# Shaping a nanobody against a DUF6566 protein

Our target was a DUF6566 domain-containing protein from the bacterial candidate phyla. Its binding site took in a strand near the amino terminus, one face of a helix and the loop beyond it.

Target sequence: MVQRKIFPAYGGYNVAVASEQMKDGKWAAVATITHSTGTGQRIIDLPIPNQRFETEEEAERSVVKMAMEWIDRNAPSEESGDPAKVA

The binder was a nanobody of 123 residues, numbered here sequentially and not by an antibody scheme.

Starting sequence: QVQLQESGGGLVQAGGSLRLSCAASERISNFYAIGWFRQAPGREREFLAQIYWILNFEYYAESVKDRTTISRDNAKNTVYLEMNNLNADDTGIYFCAAHVLVDEETAEFSKYWGQGTQVTVSS

Predicted starting complex, target first:
Amino acid sequence: MVQRKIFPAYGGYNVAVASEQMKDGKWAAVATITHSTGTGQRIIDLPIPNQRFETEEEAERSVVKMAMEWIDRNAPSEESGDPAKVA
Amino acid sequence: QVQLQESGGGLVQAGGSLRLSCAASERISNFYAIGWFRQAPGREREFLAQIYWILNFEYYAESVKDRTTISRDNAKNTVYLEMNNLNADDTGIYFCAAHVLVDEETAEFSKYWGQGTQVTVSS
């Protein structure tokens, strides 16, 4: 049974995670990054990990970490639109 | 509506540490994530760290991960940011932000910002 969750990041980026418990009771997960822009939503696929984990949470954390690392490298700043922007 | 209030800012000596609090008007378990950001004058707002509620998972920006800790206290509806070994470049307004899911199909979140707390690092 596949579990699906969405994890917010920053800069308009979000992480969509699909995870599944395998027959041996271990968990695997994959992540897709979505980026909401003014004209729509862009999808960034990430490598599918081959690693399995004892719990759903461990699998989810692994792929969210990978996604956040990608976002950090490619979208490092939270741009404006909020009241605390310096003049 | 969600309200966030940062506290714990002020003047800190270089080499020292800060501990900021982000108090929420609702149970923090109602959010998908709560993060910390900062903004120095003339610069864009910088991501520092984020905690994901259900996962009990924290992510730290690479630039600060070696000296930064984000944590939570469910009973107080509060998320904390600790940062050690401060220097002048850490001066700025520190903000927390919370994410609430608006549309699961599009992965759309509403983001609620606190008002910010000033941290000034003196030499």
């Amino acid at each position: 049974m596949v579990q699906r969750k969405i994890f917010p990041a920053y800069g308009g980026y979000n992480v969509a995670v699909a995870s599944e418990q395998m027959k041996d009771g271990k968990w695997a997960a994959v992540a897709t990054i979505t980026h909401s822009t003014g004209t729509g939503q862009r999808i960034i696929d990430l490598p599918i990990p081959n690693q399995r984990f004892e719990t759903e949470e461990e699998a989810e954390r692994s792929v969210v970490k990978m996604a956040m690392e990608w976002i950090d490298r490619n979208a490092p700043s939270e741009e404006s639109g909020d009241p605390a922007k310096v003049a | 509506q969600v309200q966030l209030q940062e506290s714990g800012g002020g003047l800190v000596q270089a080499g020292g540490s800060l501990r900021l609090s982000c108090a929420a008007s609702e149970r923090i378990s109602n959010f998908y994530a709560i993060g910390w950001f900062r903004q120095a004058p003339g610069r864009e707002r910088e991501f520092l760290a984020q905690i994901y509620w259900i996962l009990n998972f924290e992510y730290y920006a690479e630039s600060v991960k070696d000296r930064t800790t984000i944590s939570r206290d469910n009973a107080k509806n509060t998320v904390y940011l600790e940062m050690n070994n401060l220097n002048a470049d850490d001066t700025g307004i520190y903000f927390c932000a919370a994410h609430v899911l608006v549309d699961e199909e599009t992965a759309e979140f509403s983001k609620y910002w606190g008002q910010g707390t000033q941290v000034t690092v003196s030499s």

At the outset, the nanobody's three binding loops, CDR1, CDR2 and CDR3, converged on Pro8 in the target's strand. CDR2 also lay along the target's helix from Glu60 to Asp72, while the binder's framework residues Phe37 and Phe47 met target Tyr10.

Every structure and every effect on binding described here was computed, not measured. Each trial began from the best design so far, which we will call the template.

## Trial 1: Phe109Ile

Predicted affinity for the target fell after Phe109Ile. In CDR3, Phe109 had rested against the target's Ile6, Phe7, Pro8 and Asn14, whereas the variant could not be placed reliably. Isoleucine is hydrophobic too, so the position may have needed the reach and flat face of a ring.

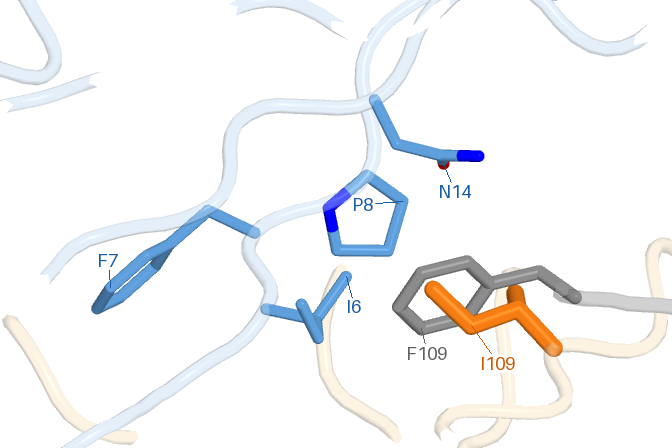
Phe109Ile, with the old side chain in gray, the new one in orange and target Ile6, Phe7, Pro8 and Asn14 in blue. In every panel, a dashed line is a polar contact in that particular model; the text counts only contacts that most of the models share.

## Trial 2: His99Leu

The His99Leu variant was predicted to bind less strongly. His99, also in CDR3, had lain against target Pro8, and with leucine the binding arrangement became uncertain. Aromatic rings often stack well on proline, an interaction that leucine may have been unable to replace.

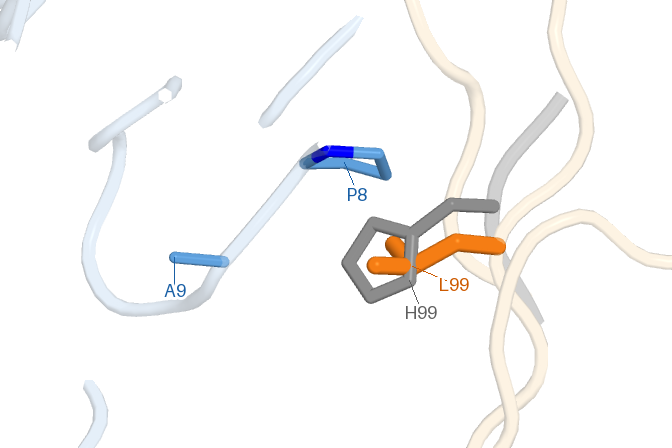
His99Leu beside target Pro8 and Ala9.

## Trial 3: Tyr52Trp, Ile54Pro, Leu55Tyr and Tyr59Pro

Together, Tyr52Trp, Ile54Pro, Leu55Tyr and Tyr59Pro gave a binder modelled as looser than the template. All four lay in CDR2. Tyr52 had hydrogen-bonded to the backbone of target Pro8, Leu55 and Tyr59 had gripped the helix, and Ile54 had only grazed the target. No dependable complex emerged. The larger rings may have crowded the site, or the prolines distorted the backbone.

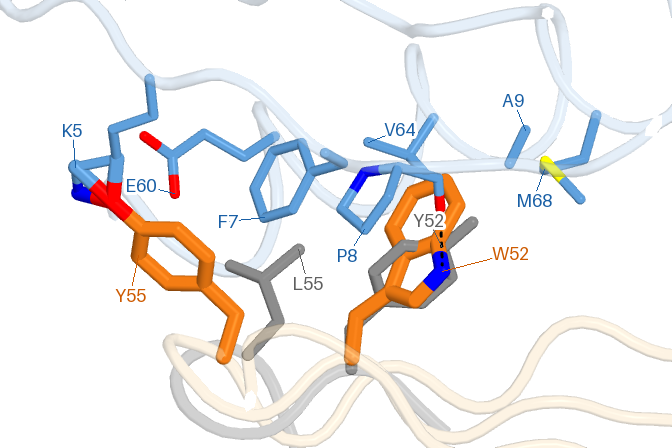
Tyr52Trp and Leu55Tyr among target residues including Phe7, Pro8, Val64 and Met68.

## Trial 4: Leu55Ile and Tyr59Asn

With Leu55Ile and Tyr59Asn, the binder was predicted to hold the target less firmly. Leu55 had nestled among the target's Phe7, Glu60, Arg61 and Val64, while Tyr59 had covered target Met68 and Glu69 and hydrogen-bonded to Asp72. The variant's contacts were uncertain. Isoleucine branches nearer the backbone and asparagine is much shorter than tyrosine, so either could have spoiled the fit.

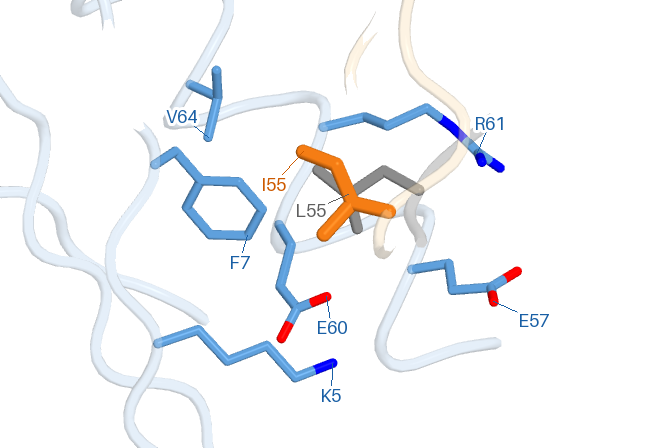
Leu55Ile, laid onto the template's pose, near target Phe7, Glu60, Arg61 and Val64.

## Trial 5: Tyr32Asp

Computed affinity rose sharply after Tyr32Asp, and this variant became the template. In CDR1, the aspartate touched target Pro8 just as the tyrosine had, while the binder's Trp113 lost its contact with target Asp82. Those contacts did not explain so large a gain, though they showed that this neighbour of the proline needed no ring.

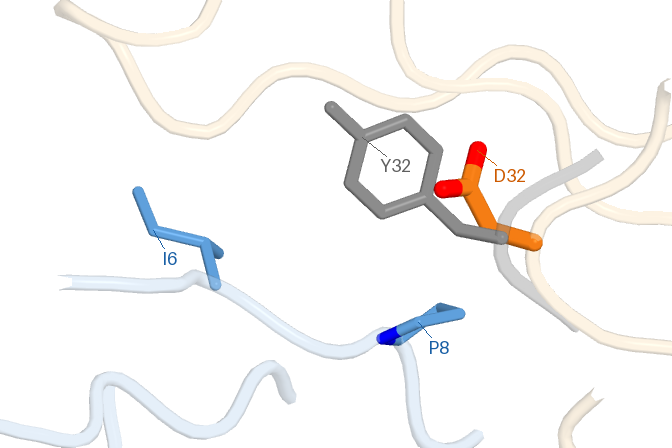
Tyr32Asp beside target Ile6 and Pro8.

## Trial 6: Tyr52Phe, Phe57Leu, Tyr59Leu and His99Tyr

The variant carrying Tyr52Phe, Phe57Leu, Tyr59Leu and His99Tyr was expected to bind far less strongly. Tyr52 and His99 had met target Pro8, and Phe57 and Tyr59 had lain along the helix. The new complex was too uncertain to read. Trading both helix-facing rings for leucine plausibly cost surface and the hydrogen bond to target Asp72, but no mutation was isolated.

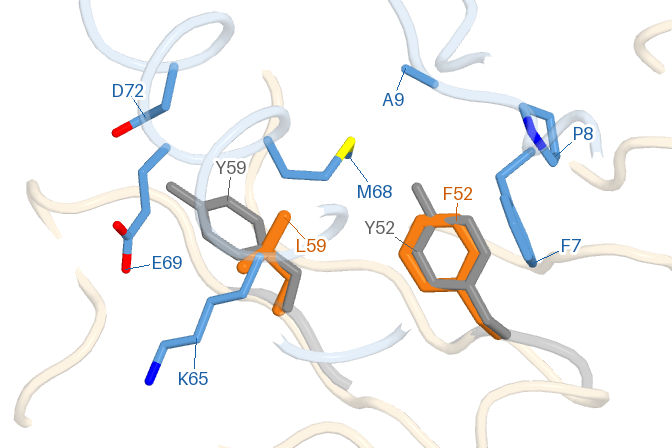
Tyr52Phe and Tyr59Leu with target Phe7, Pro8, Met68, Glu69 and Asp72.

## Trial 7: Ala107Glu and Lys111His

Ala107Glu and Lys111His made the binder tighter than the template in the prediction, and both were carried forward. In CDR3, Ala107 had touched target Ile6 and made a backbone hydrogen bond to Asn14. Glutamate kept the Ile6 contact and exchanged that bond for a salt bridge with target Arg4. Lys111 had brushed target Gly11, while histidine found no steady partner. The charge pair was a tempting explanation, but the gain belonged to the two mutations together.

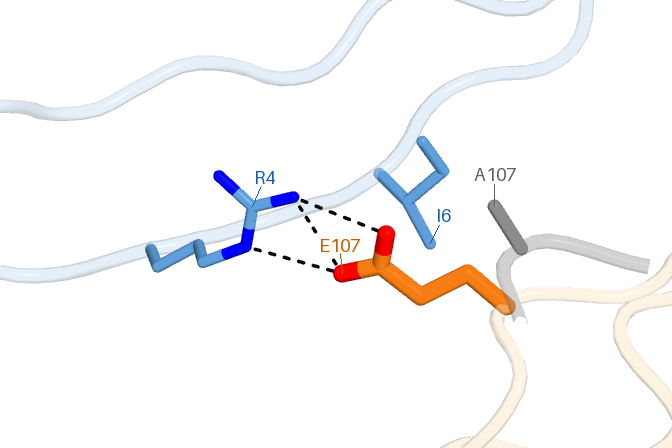
Ala107Glu with target Arg4 and Ile6.

## Trial 8: Leu55Ile, Phe57Tyr, Tyr59Ile and Phe109Glu

With Leu55Ile, Phe57Tyr, Tyr59Ile and Phe109Glu, the modelled binder held the target far less firmly. The first three positions had lined the helix and the fourth had covered the strand, so both surfaces were disturbed, and no trustworthy arrangement remained. One possible cost was placing a charge against the target's nonpolar Ile6, Phe7 and Pro8.

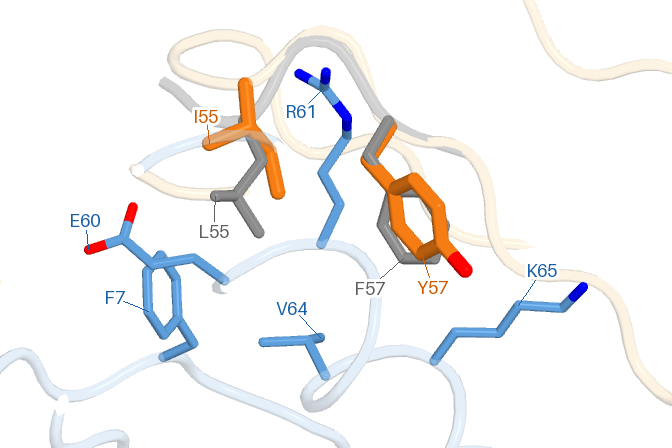
Leu55Ile and Phe57Tyr, laid onto the template's pose, near target Phe7, Arg61, Val64 and Lys65.

## Trial 9: Tyr52Phe, Trp53Ile, Ile54Glu and His99Tyr

Predicted affinity improved after Tyr52Phe, Trp53Ile, Ile54Glu and His99Tyr, and all four entered the template. Without its hydroxyl, residue 52 gave up its hydrogen bond to the backbone of target Pro8 and settled against Phe7, Val64 and Met68, a hydrophobic patch joining strand and helix. Residue 54, previously without a steady partner, formed a salt bridge with target Lys5. Tyr99 kept the Pro8 contact, and residue 53 made no lasting contact either way.

Notice that Tyr52Phe and His99Tyr had also appeared in trial 6. A group's result therefore said little about each member.

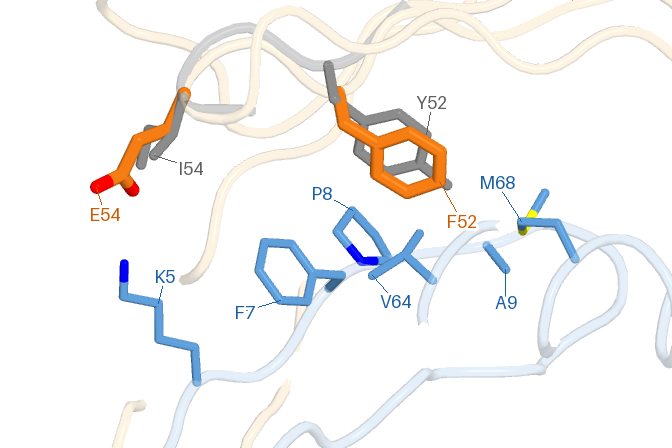
Tyr52Phe and Ile54Glu with target Lys5, Phe7, Pro8, Val64 and Met68.

## Trial 10: Ala33Leu, Leu101Met, Glu107Leu and Ser110Lys

The variant with Ala33Leu, Leu101Met, Glu107Leu and Ser110Lys was predicted to bind much less strongly. Residues 101 and 107 still touched target Ile6, but the Arg4 salt bridge vanished, and residue 110 remained unengaged. In CDR1, Leu33 reached target Ala9 as well as Pro8, while the binder's Gln50 and Glu62 lost their hydrogen bonds to the target. Extra bulk at position 33 may have nudged the surfaces out of register.

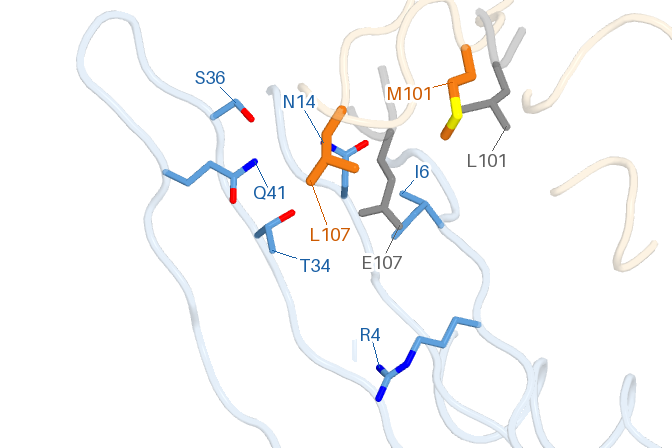
Glu107Leu and Leu101Met near target Arg4, Ile6 and Asn14.

## Trial 11: Gln50Leu, Tyr99Asp, Glu107Arg and Glu108Ser

Gln50Leu, Tyr99Asp, Glu107Arg and Glu108Ser left a binder computed to be far looser than the template. Leu50 touched target Ala9 but could not reproduce glutamine's hydrogen bond to the Pro8 backbone, and Asp99 met Pro8 without a ring. Arg107 gained a hydrogen bond to target Thr34 but lost the Arg4 salt bridge, while residue 108 stayed uninvolved. The binder's Leu101 and Phe109 also lost strand contacts, so the damage was perhaps shared.

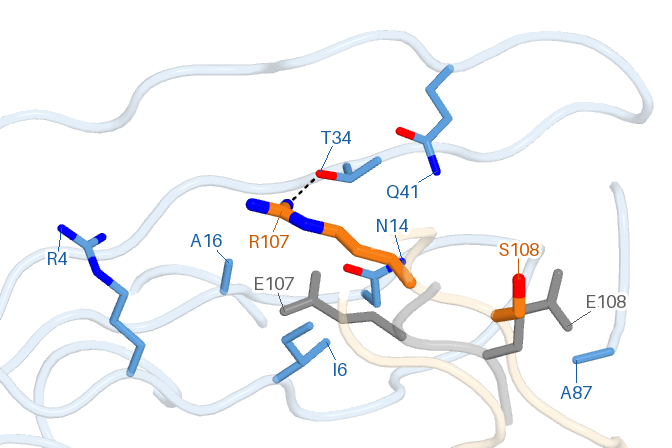
Glu107Arg and Glu108Ser near target Arg4, Ile6, Thr34 and Gln41.

## Trial 12: Phe52His and His111Lys

With Phe52His and His111Lys, the binder was expected to hold the target less firmly. His52 restored the hydrogen bond to target Pro8 and kept Phe7 and Met68, but let go of Val64. His111 had by now come to rest on target Lys85, whereas lysine only skimmed Ala84. Poorer hydrophobic contact or repulsion between the lysines could have outweighed the recovered bond.

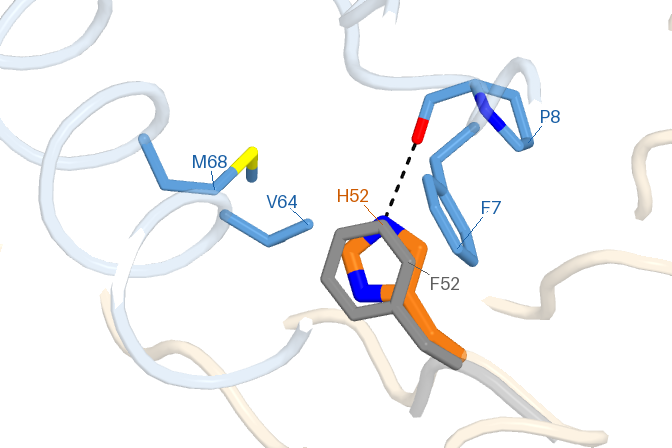
Phe52His among target Phe7, Pro8, Val64 and Met68.

## Trial 13: Phe57Gln

Modelled affinity dropped after Phe57Gln. The CDR2 ring had lain across the target's Arg61, Val64 and Lys65. Glutamine kept the first two and added a hydrogen bond to the Arg61 backbone, but lost Lys65. Arginine and lysine have long hydrocarbon stems, so this charged stretch of helix apparently favored a broad nonpolar partner over an extra hydrogen bond.

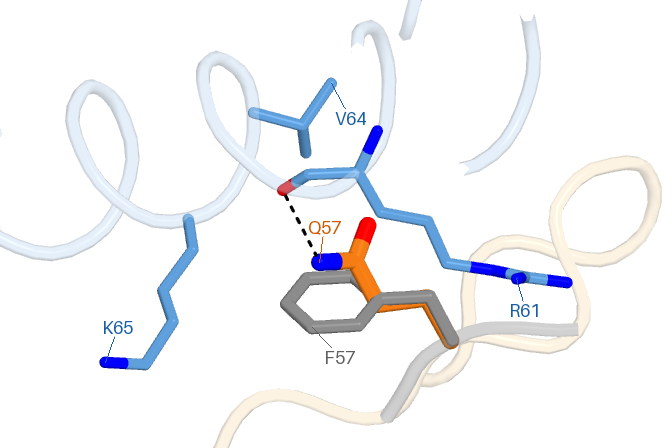
Phe57Gln against target Arg61, Val64 and Lys65.

## Trial 14: Glu107Ala and Glu108Lys

The variant with Glu107Ala and Glu108Lys was predicted to bind about as strongly, and the template was kept. Alanine lost the salt bridge to target Arg4, stayed against Ile6 and regained the backbone hydrogen bond to Asn14. Residue 108 had no steady contact with either charge. This tempered the lesson of trial 7: the salt bridge was dispensable here, perhaps because the backbone bond compensated.

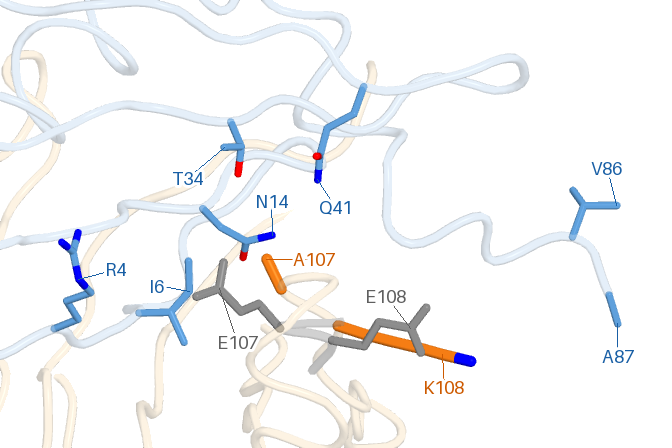
Glu107Ala and Glu108Lys near target Arg4, Ile6 and Asn14.

## Trial 15: Leu55His and Ser110Met

Leu55His and Ser110Met produced a binder predicted to be far looser than the template. Leu55 had spanned target Phe7 and the helix, its backbone hydrogen-bonded to Arg61. Histidine touched only the strand, at Lys5 and Phe7. Because residue 110 made no steady contact before or after, the lost hold on the helix seemed the likelier cause.

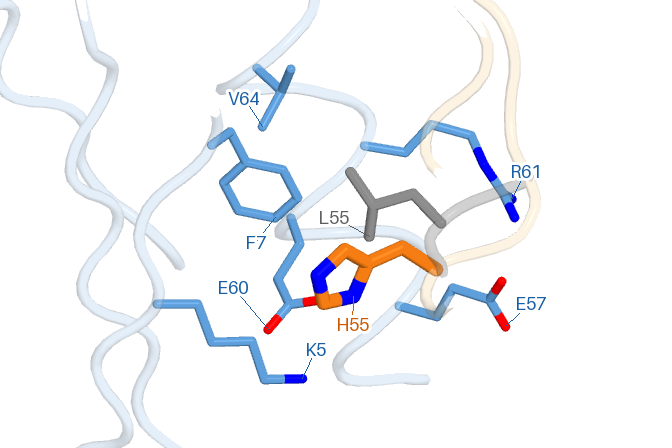
Leu55His with target Lys5, Phe7, Glu60, Arg61 and Val64.

## Trial 16: Leu55Phe and Tyr59Ala

With Leu55Phe and Tyr59Ala, the binder's computed hold on the target was much less firm. Phe55 kept its backbone bond to target Arg61 and reached Lys5, but no longer met Val64. Ala59 retained only target Met68, losing Glu69 and the hydrogen bond to Asp72. Both mutations thinned the contact with the helix, and either may have contributed.

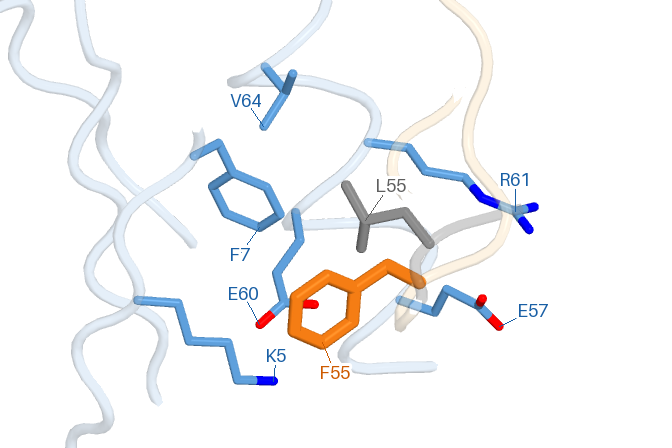
Leu55Phe with target Lys5, Phe7, Glu60, Arg61 and Val64.

## Trial 17: Asp32Ser, Leu55Ala, Tyr59Leu and Phe109Asn

Predicted affinity fell steeply after Asp32Ser, Leu55Ala, Tyr59Leu and Phe109Asn. Asp32 and Phe109 had bordered target Pro8, and Leu55 and Tyr59 had engaged the helix. With smaller side chains in all three loops, the binder found no convincing position, possibly because too much complementary surface had gone at once.

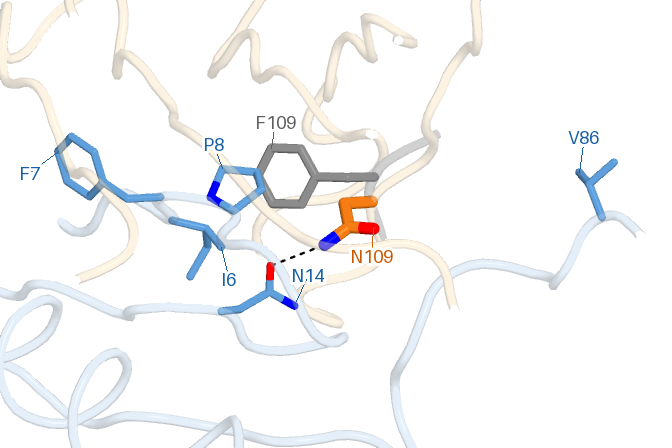
Phe109Asn near target Ile6, Phe7, Pro8 and Asn14.

## Trial 18: Asn56Asp

The Asn56Asp variant was expected to bind about as strongly as the template, and it was not adopted. This CDR2 residue only grazed target Arg61 in either form. No salt bridge appeared, which suggested that an opposite charge nearby did little without the geometry to pair.

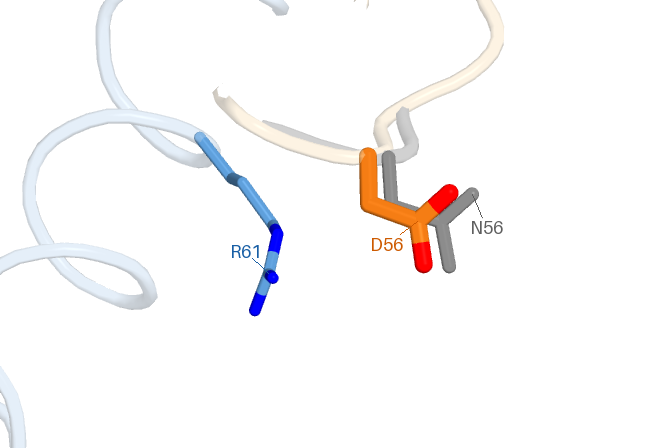
Asn56Asp beside target Arg61.

## The resulting design

The best design came from trial 9 and was predicted to bind far more strongly than the start. It carried Tyr32Asp, Tyr52Phe, Trp53Ile, Ile54Glu, His99Tyr, Ala107Glu and Lys111His, and its interface was modelled with confidence.

Final sequence: QVQLQESGGGLVQAGGSLRLSCAASERISNFDAIGWFRQAPGREREFLAQIFIELNFEYYAESVKDRTTISRDNAKNTVYLEMNNLNADDTGIYFCAAYVLVDEETEEFSHYWGQGTQVTVSS

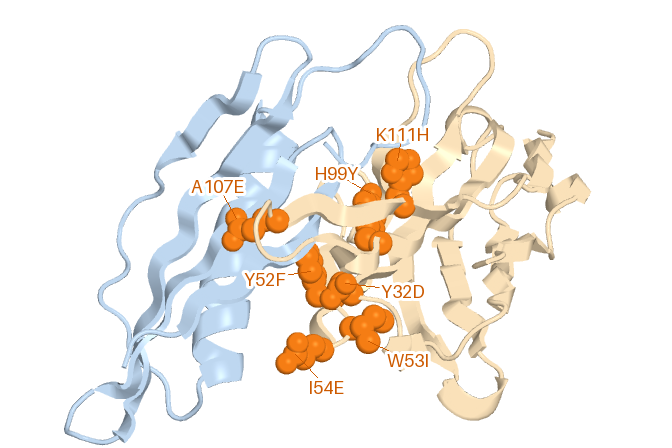
The whole final complex, with the target in pale blue, the binder in pale orange and the side chains that differ from the start as orange spheres.

## What this target wanted from a binder

On the target's strand, the predictions favored binder rings at positions 99 and 109 against Pro8, and strongly preferred aspartate to tyrosine at 32. Along the helix, they favored a largely hydrophobic CDR2 face: Phe52 and Leu55 spanning target Phe7 and Val64, Phe57 across Arg61 and Lys65, and Tyr59 covering Met68 while bonding to Asp72. Of those four binder positions, only 57 was tested alone.

Around that core, the best design kept its framework rings on target Tyr10 and its Gln50 bonded to the strand's backbone. Glutamates at 54 and 107 paired with target Lys5 and Arg4, though alanine also served at 107.

The predictions argued against aliphatic replacements for the rings at 99 and 109, and against trading nonpolar contact at 57 for a hydrogen bond. They also favored leaving Leu55 and Tyr59 alone, since every variant that altered either fared worse.